Researcher: The target is an acyl carrier protein from Streptosporangiales, and the binder is a nanobody. Both are numbered straight along the chain.
Target sequence: MAEPRLTYEELAEIVARCTGVTVEPAALEPPTVRFEELDVDSLGVLSIVAELERRHRLVLGPDAEDTTTPRELLNLVNDLAANGE
Starting nanobody, the first working design: QVQLVETGGGLVQAGGSLRLSCAASGNIRVIIRMGWYRQAPGKQRELVAAIILSGSTKYADSVQGRFTISRDNAKNAVYLQMNSLTPEDTAVYFCNARRAGLVDEGGLVDYWGQGTQVTVSS

Backbone model:
């Protein structure tokens, strides 16, 4: 089974694809940066979550759209990979 | 498996306070939400308060301003501080944890504690 690993580069691509907002991968890394500060609204976060679920074969659930930072979302995806089989 | 242990329920006079605690153990790294639900006799279980991974909180309208949910990530615990209690708050309170997952490994799962009785006397 391939180990899913999300990078900030991939996340930036997904943000751009799902929302049209272009961000540098490094801009997503700080633990305090919120999606709202990057001009990504709640509908945008929903789209990003759905794309992550599709690409990485995850179920994050509707509460994941309330996740407000890119780092939290990246860590959740990668922690699933570490805990999965 | 995630195990949840609740403490802090009991009998209290109206206007009083209680603090509920819930400790989680087991495979807890991918818990995306923890919270408290309550169920009074003859009623459906309802959300009281939830805290998600980011630290954002949600409250039922009936408890807004009176109850505070908090999380201690080092202890894998959540707390519900309940102030200004009224007889309408009488219920069994259940801790809930919602775990994210891989599609091939069961997906999204909710775990529940056994419940702790809160009784508010008038």
């Amino acid at each position: 089974m391939a180990e899913p690993r999300l990078t900030y580069e991939e996340l930036a691509e997904i943000v751009a694809r799902c929302t049209g907002v272009t961000v540098e991968p490094a801009a997503l890394e700080p633990p305090t940066v919120r999606f709202e500060e990057l001009d990504v609204d709640s509908l945008g976060v929903l789209s990003i979550v759905a794309e992550l679920e599709r690409r990485h074969r995850l179920v994050l659930g509707p509460d994941a759209e309330d996740t407000t930072t890119p780092r939290e979302l990246l860590n959740l995806v990668n922690d699933l990979a570490a805990n999965g089989e | 498996q995630v195990q949840l242990v609740e403490t802090g329920g009991g009998l209290v006079q109206a206007g009083g306070s209680l603090r509920l605690s819930c400790a989680a153990s087991g495979n807890i790294r991918v818990i995306i939400r923890m919270g408290w639900y309550r169920q009074a006799p003859g009623k459906q279980r309802e959300l009281v308060a939830a805290i998600i991974l980011s630290g954002s909180t949600k409250y039922a309208d009936s408890v807004q301003g009176r109850f505070t949910i908090s999380r201690d990530n080092a202890k894998n615990a959540v707390y519900l501080q309940m102030n200004s209690l009224t007889p309408e708050d009488t219920a069994v309170y259940f801790c809930n944890a919602r775990r994210a997952g891989l599609v091939d490994e069961g997906g999204l799962v909710d775990y529940w504690g056994q419940g702790t009785q809160v009784t508010v006397s008038s």
The structures are modelled and each effect is judged by a structure prediction model's score for the interface, so nothing here is measured.

Researcher: Does G101I + G107Y leave the target bound more firmly than the working design does?

Modeller: No, much less firmly, by the prediction. Both glycines sit in CDR3. In the working design, G101 pairs backbone to backbone with the target's V59, while G107 only just reaches that residue. The mutant has no reliable modelled pose, so its new contacts can't be read. Bulky side chains may not fit where glycine had none, but the pair doesn't show which swap does the harm. The working design stays as it was.

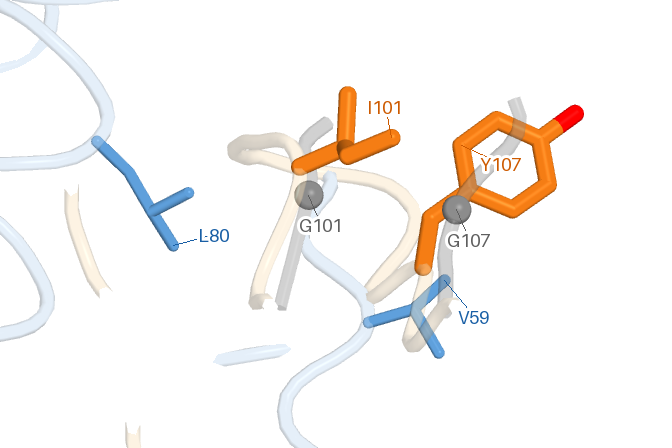
G101I + G107Y laid onto the earlier design's pose, near the target's V59 and L80, with old side chains gray, new ones orange and target residues blue. Each close-up shows one of several predicted models, with close polar atoms joined by dashes; the text follows the consensus of the predictions, so the two can differ.

Researcher: Would L53P + L102F help or hurt the interaction with the target?

Modeller: Help, according to the prediction, and by a clear margin. In CDR2, L53 packs against the target's L76, and P53 gives that contact up. In CDR3, L102 makes only marginal contact, whereas F102 packs on the target's L58, L80 and G84. The binder's N27 also gains packing on N83, while D104 loses its salt bridge with R57 and V103 its packing on L58. The likely benefit is the larger aromatic surface at 102, set against nonpolar residues, though the swaps were only tried together. Both carry forward into the working design.

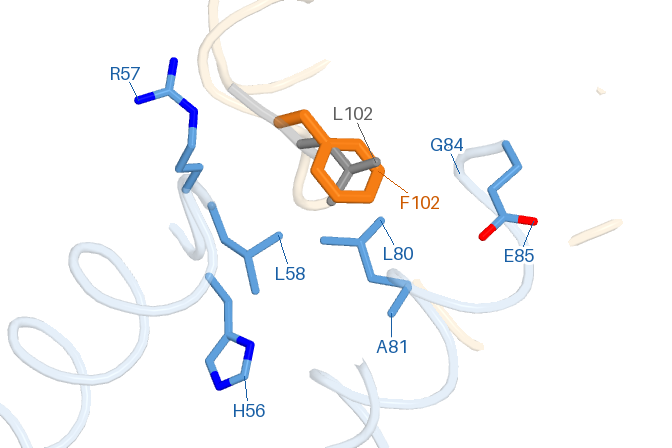
L102F beside the target's L58, L80 and G84.

Researcher: Is the N27G + F102Y mutant a weaker or stronger partner for the target?

Modeller: Weaker, it appears from the prediction. N27, in CDR1, packs on the target's N83 and hydrogen-bonds to it; G27 has no side chain to do either. Y102 still packs on L58 and L80, trades G84 for E85, and adds a hydrogen bond to the backbone of A81. Elsewhere, R33 gains a salt bridge with D63 and L108 packs on L60. Those gains don't rescue the mutant, and the lost asparagine side chain is a plausible reason, though not an isolated one. The working design keeps N27 and F102.

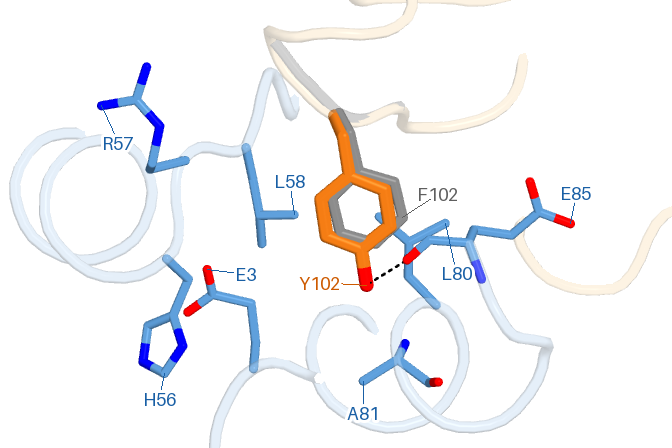
F102Y near the target's L58, L80, A81 and E85.

Researcher: Would the I52S + L108A mutant outcompete the working design for the target?

Modeller: Plausibly not; it is predicted to lose by a wide margin. I52, in CDR2, packs on the target's D63 and D66. L108, in CDR3, packs on V59 and G61. The mutant's pose is too uncertain to say what replaces those contacts. Both swaps shrink a nonpolar side chain, and alanine at 108 probably leaves too little surface facing V59, but the share of each swap is unknown. Neither is kept.

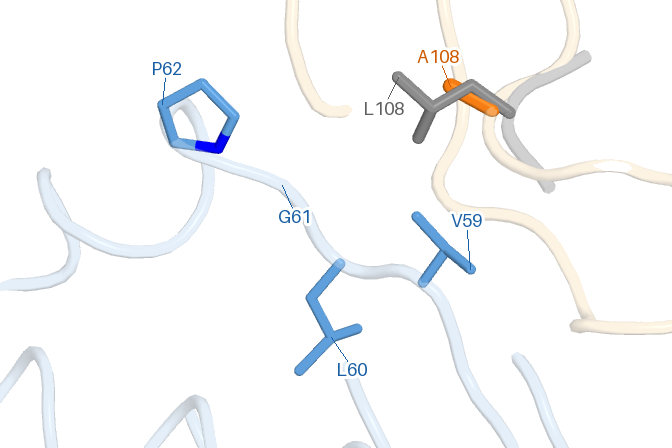
L108A near the target's V59, L60 and G61.

Researcher: Does the R29Y + V30P mutant lose or gain affinity relative to the working design?

Modeller: It is predicted to lose affinity. Both positions are in CDR1. R29 packs on the target's D79 and forms a salt bridge with it; Y29 packs on N83 instead. P30 keeps V30's packing on D79 and L80, and the binder's D104 regains its salt bridge with R57. The likeliest cost is the charge pairing with D79, since tyrosine carries no positive charge to replace it. The working design retains R29 and V30.

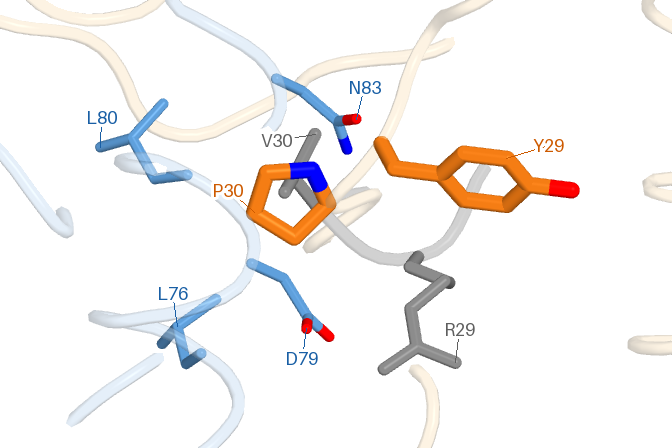
R29Y + V30P near the target's D79, L80 and N83.

Researcher: How does A100V + F102V alter the way the binder recognises the target?

Modeller: Recognition is predicted to worsen, and heavily. These are CDR3 positions: A100 packs on the target's L60, and F102 on L58, L80 and G84. With the swaps, the model settles on no dependable pose, so the new contacts stay unknown. Valine is nonpolar too, but it is smaller than phenylalanine and has no aromatic ring, which may leave L58 and L80 poorly covered. What A100V contributes can't be separated. Both swaps are dropped.

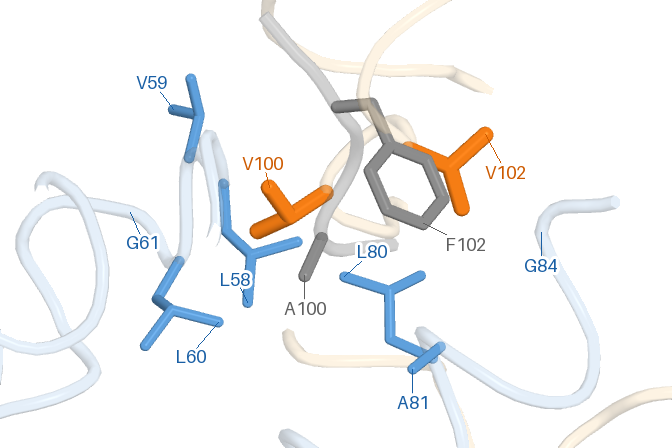
A100V + F102V laid onto the earlier design's pose, near the target's L58, L60, L80 and G84.

Researcher: Is the target held more firmly by the I32M + A100M mutant than by the working design?

Modeller: No, less firmly, the prediction says. Yet the contacts grow. I32, in CDR1, packs on the target's L76; M32 reaches D63 and A64 as well. A100 packs on L60, and M100 adds L76 and L80. The binder's R33 also packs on D63. The contacts therefore don't explain the loss, and a longer contact list is no guarantee of a better predicted interface. I32 and A100 remain.

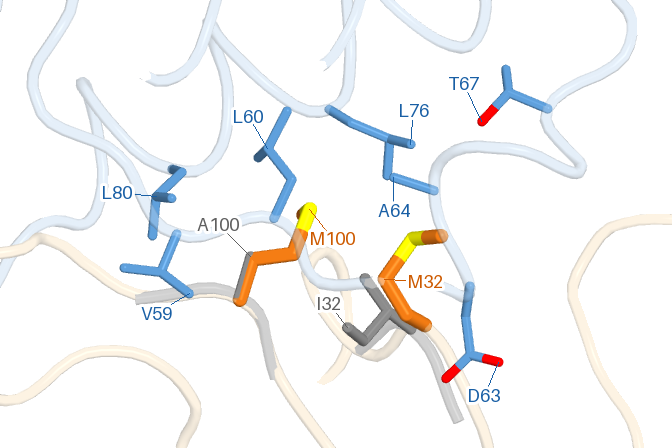
I32M + A100M near the target's L60, D63, A64, L76 and L80.

Researcher: Would G101D + L108N help or hurt the interaction?

Modeller: Hurt, and badly, as predicted. In the working design, G101 pairs its backbone with that of the target's V59, and L108 packs on V59 and G61. The mutant yields no trustworthy pose, so neither new side chain can be placed. Polar asparagine is probably a poor stand-in for leucine beside V59, but aspartate at 101 could be just as much to blame. The working design is unchanged.

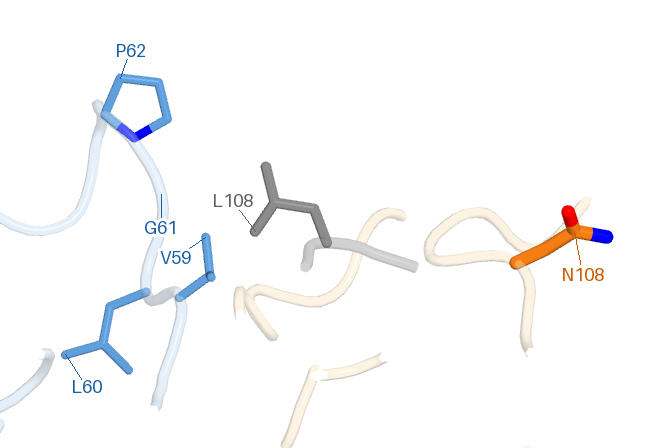
L108N laid onto the earlier design's pose, near the target's V59, L60 and G61.

Researcher: Is the P53R + S54F mutant a weaker or stronger partner?

Modeller: Stronger, it appears from the prediction, and clearly so. Both swaps are in CDR2. P53 has no steady contact, whereas R53 packs on the target's L76 and forms a salt bridge with D79. S54 only grazes D66; F54 packs on A64, D66, T67 and E72. N27 gains hydrogen bonds to E85 and to the backbone of N83, and I32 packs on D63. In exchange, V30 loses D79 and I52 loses D66. A positive charge facing D79 and a broad ring at 54 plausibly work together, with no way to rank them. Both join the working design.

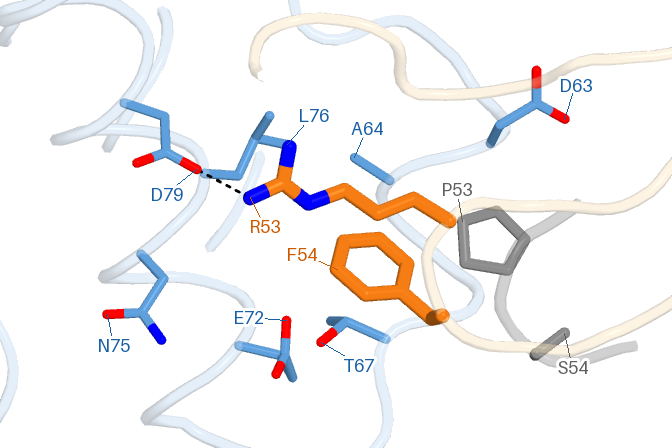
P53R + S54F near the target's A64, T67, E72, L76 and D79.

Researcher: Would the F102H + D104Y mutant outcompete the working design?

Modeller: Plausibly not; the prediction has it losing. H102 still packs on the target's L58, but swaps its packing on L80 for a hydrogen bond to that residue's backbone. D104, also in CDR3, gives up its salt bridge with R57, and Y104 hydrogen-bonds to the backbone of G84. V30 regains D79, but N27 loses its hydrogen bonds to N83 and E85, and I32 loses L76. Histidine is more polar than phenylalanine, so it probably suits the nonpolar L58 and L80 less well; the lost charge pair may also count. F102 and D104 stay.

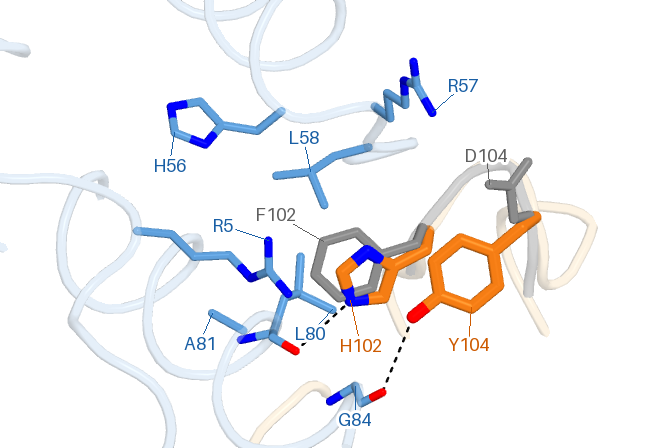
F102H + D104Y near the target's R57, L58, L80 and G84.

Researcher: And I32L + L108Y: does that mutant lose or gain affinity?

Modeller: A loss of affinity is predicted. L32 keeps packing on the target's D63 and L76 but drops A64. Y108 packs on L60 and G61 but no longer on V59. R99 gains packing on L80, while three other binder residues lose something: N27 its hydrogen bond to E85, R33 its packing on D63, and K58 its salt bridge with D63. Tyrosine is bulkier and more polar than leucine, which may suit the spot by V59 poorly, though I32L could share the blame. Both swaps are discarded.

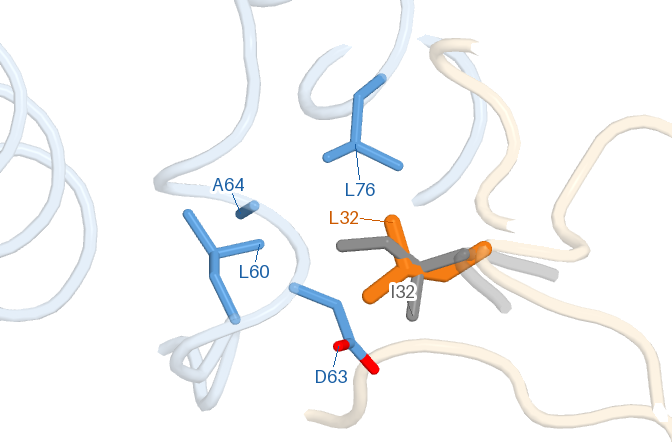
I32L near the target's D63, A64 and L76.

Researcher: How does R53L + F54K alter recognition of the target?

Modeller: Recognition is predicted to worsen greatly. R53 loses its packing on the target's L76 and its salt bridge with D79; L53 makes only slight contact with T67. F54 gives up A64, D66 and T67, and K54 keeps E72, now with a salt bridge. I32 also loses D63 and A64, and R33 loses D63. One new charge pair probably can't make up for the lost aromatic packing and the lost pairing with D79. R53 and F54 are retained.

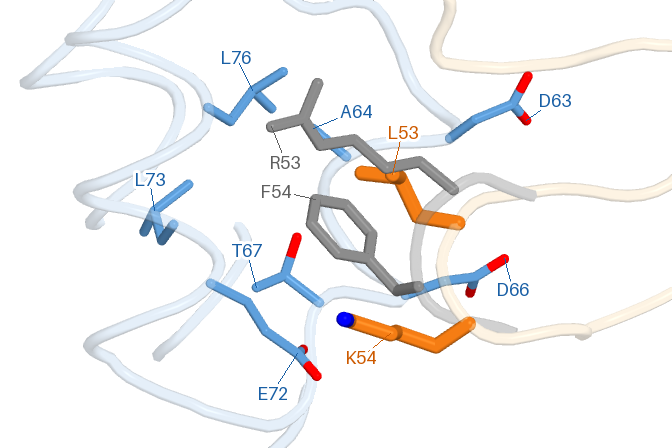
R53L + F54K near the target's A64, D66, T67, E72 and L76.

Researcher: Does F54S + V103P bind the target more firmly than the working design?

Modeller: No, far less firmly, on the prediction. S54 packs only on the target's D66, where F54 also covers A64, T67 and E72. V103, in CDR3, loses its backbone-to-backbone hydrogen bond with R57, and P103 packs on R57 and V59 instead of R57 and L58. N27's hydrogen bonds to N83 and E85 go too, as does I32's packing on D63. Serine is small and polar, so it probably can't replace the ring's packing, but the proline may cost as much. Neither swap goes forward.

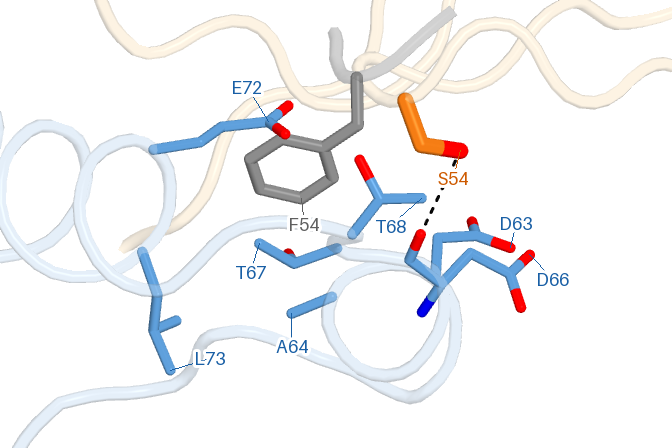
F54S near the target's A64, D66, T67 and E72.

Researcher: Would I52N + E105S help or hurt?

Modeller: Help, by a clear predicted margin. I52 packs on the target's D63; N52 still does, and hydrogen-bonds to both D63 and D66. In CDR3, S105 keeps E105's side-chain hydrogen bond to the backbone of E85 but loses the packing. F54 gains D63, and S56 packs on D66. Against that, I32 loses L76, and R33 and K58 lose their salt bridges with D63. A polar side chain that can hydrogen-bond likely suits two acidic residues better than isoleucine, though E105S may contribute. Both enter the working design.

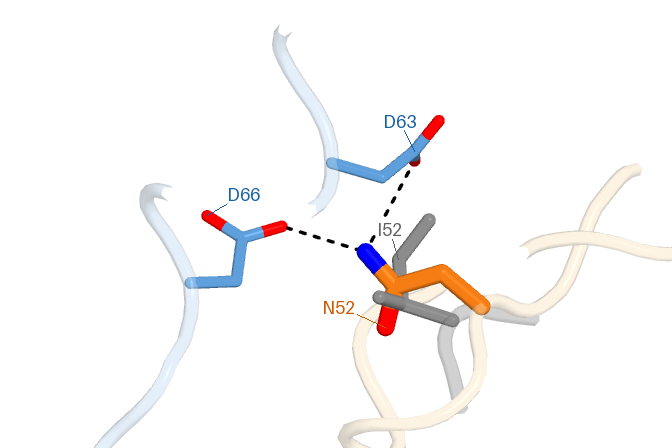
I52N beside the target's D63 and D66.

Researcher: Is the I32K + D104E mutant a weaker or stronger partner?

Modeller: Much weaker, it appears from the prediction. I32 packs on the target's D63 and A64, and D104 holds a salt bridge with R57. The mutant has no settled pose, so whether E104 keeps that bridge is unknown. Lysine brings a charge to a spot where nonpolar isoleucine packs on A64, which may be the trouble. The longer acid at 104 can't be cleared either. Both swaps are set aside.

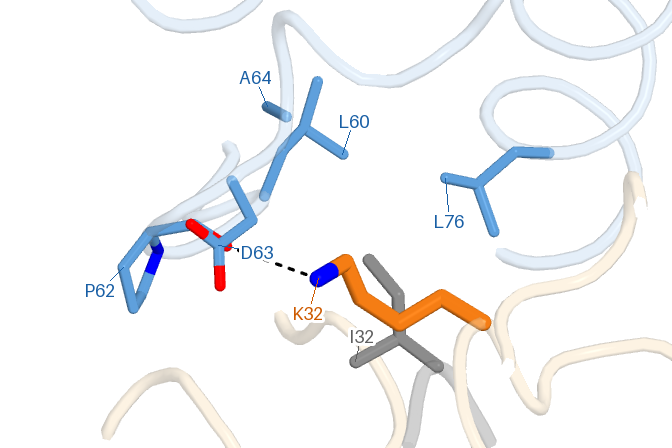
I32K near the target's D63, A64 and L76.

Researcher: Would the F54Y + G101A mutant outcompete the working design for the target?

Modeller: Plausibly not; it is predicted to lose heavily. Y54 keeps every packing contact of F54, on the target's D63, A64, D66, T67 and E72. A101 keeps the backbone pairing with V59. I32 even gains L76, and V103 gains L58. The one listed loss is S105's hydrogen bond to the backbone of E85, which hardly accounts for so large a drop. The contacts leave this one largely unexplained, and the working design stands.

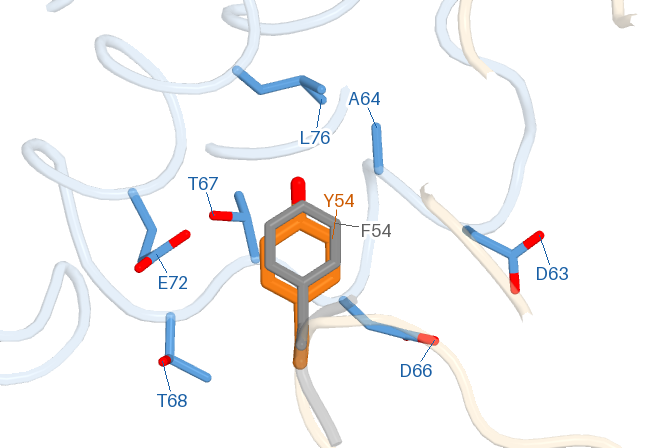
F54Y near the target's D63, A64, D66, T67 and E72.

Researcher: Does R29I + G101E lose or gain affinity?

Modeller: It is predicted to lose a great deal of affinity. I29 still packs on the target's D79 and adds N83, but the salt bridge with D79 is gone. E101 keeps the backbone pairing with V59. V103 gains L58, and L108 loses G61. Losing the positive charge opposite D79 is a likely cause, with the large charged side chain at 101 another candidate. R29 and G101 stay.

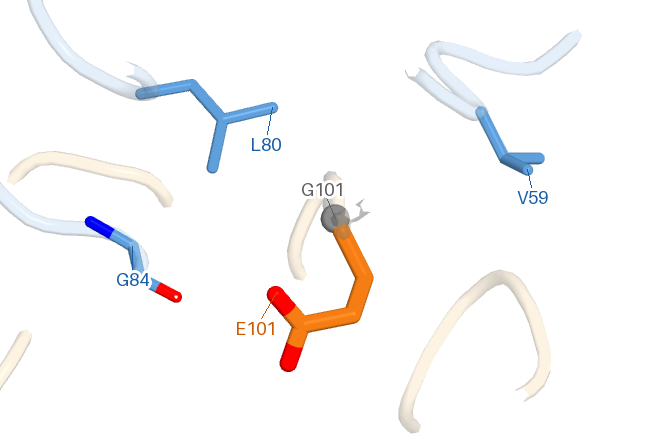
G101E near the target's V59, L80 and G84.

Researcher: How does F54Y + L108I alter the way the binder recognises the target?

Modeller: Recognition is predicted to worsen, again by a large margin. Y54 keeps all of F54's packing and adds a hydrogen bond to the target's T67. I108 still packs on V59 but loses G61. I32 trades D63 and A64 for L76, and S105 loses its hydrogen bond to the backbone of E85. These losses point the right way but look small for the size of the drop, so the cause stays open. The working design keeps F54 and L108.

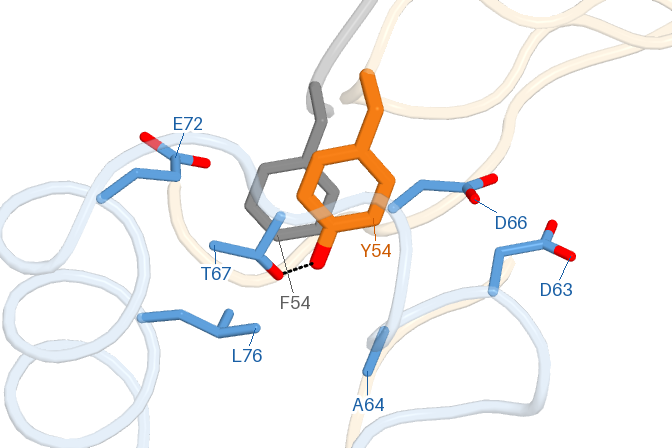
F54Y near the target's D63, A64, D66, T67 and E72.

Researcher: Where does that leave the working design?

Modeller: It is the overall best, predicted to be far better than the start. It carries I52N, L53R, S54F, L102F and E105S, with position 53 having passed through proline.
Final sequence: QVQLVETGGGLVQAGGSLRLSCAASGNIRVIIRMGWYRQAPGKQRELVAAINRFGSTKYADSVQGRFTISRDNAKNAVYLQMNSLTPEDTAVYFCNARRAGFVDSGGLVDYWGQGTQVTVSS

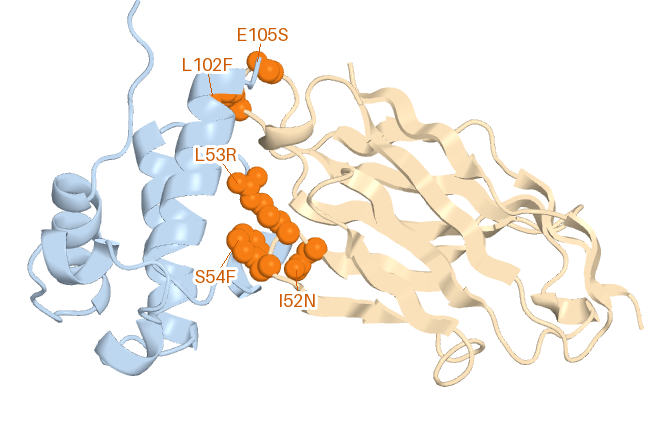
The whole final complex, target pale blue and binder pale orange, with the side chains that differ from the start as orange spheres.

Researcher: So what does this target want from a binder?

Modeller: The predictions favor three things. First, partners for its acidic residues: R29 and R53 each form a salt bridge with D79, and N52 hydrogen-bonds to D63 and D66. Every mutant that removes either arginine loses.

Second, well-shaped nonpolar surface. F102 covers L58, L80 and G84, and tyrosine, valine and histidine there all sit in losing mutants. F54 covers the stretch from D63 to E72, where lysine, serine and even tyrosine fare worse. L108 packs on V59 and G61, and none of its four replacements holds up. I32 and A100 are also best left alone, even against larger nonpolar side chains.

Third, an undisturbed CDR3 backbone. G101 pairs with V59, and all four of its replacements, alanine included, come in losing mutants. V103 pairs with R57, so proline is a risk there. Beside them, D104 offers R57 a negative charge, and S105 hydrogen-bonds to the backbone of E85.

What to avoid, then, is stripping charge from 29 or 53, shrinking or polarising 102 or 108, and adding side chains at 101. The doubt is that every swap came in a pair, so these are patterns across mutants, not proven single effects.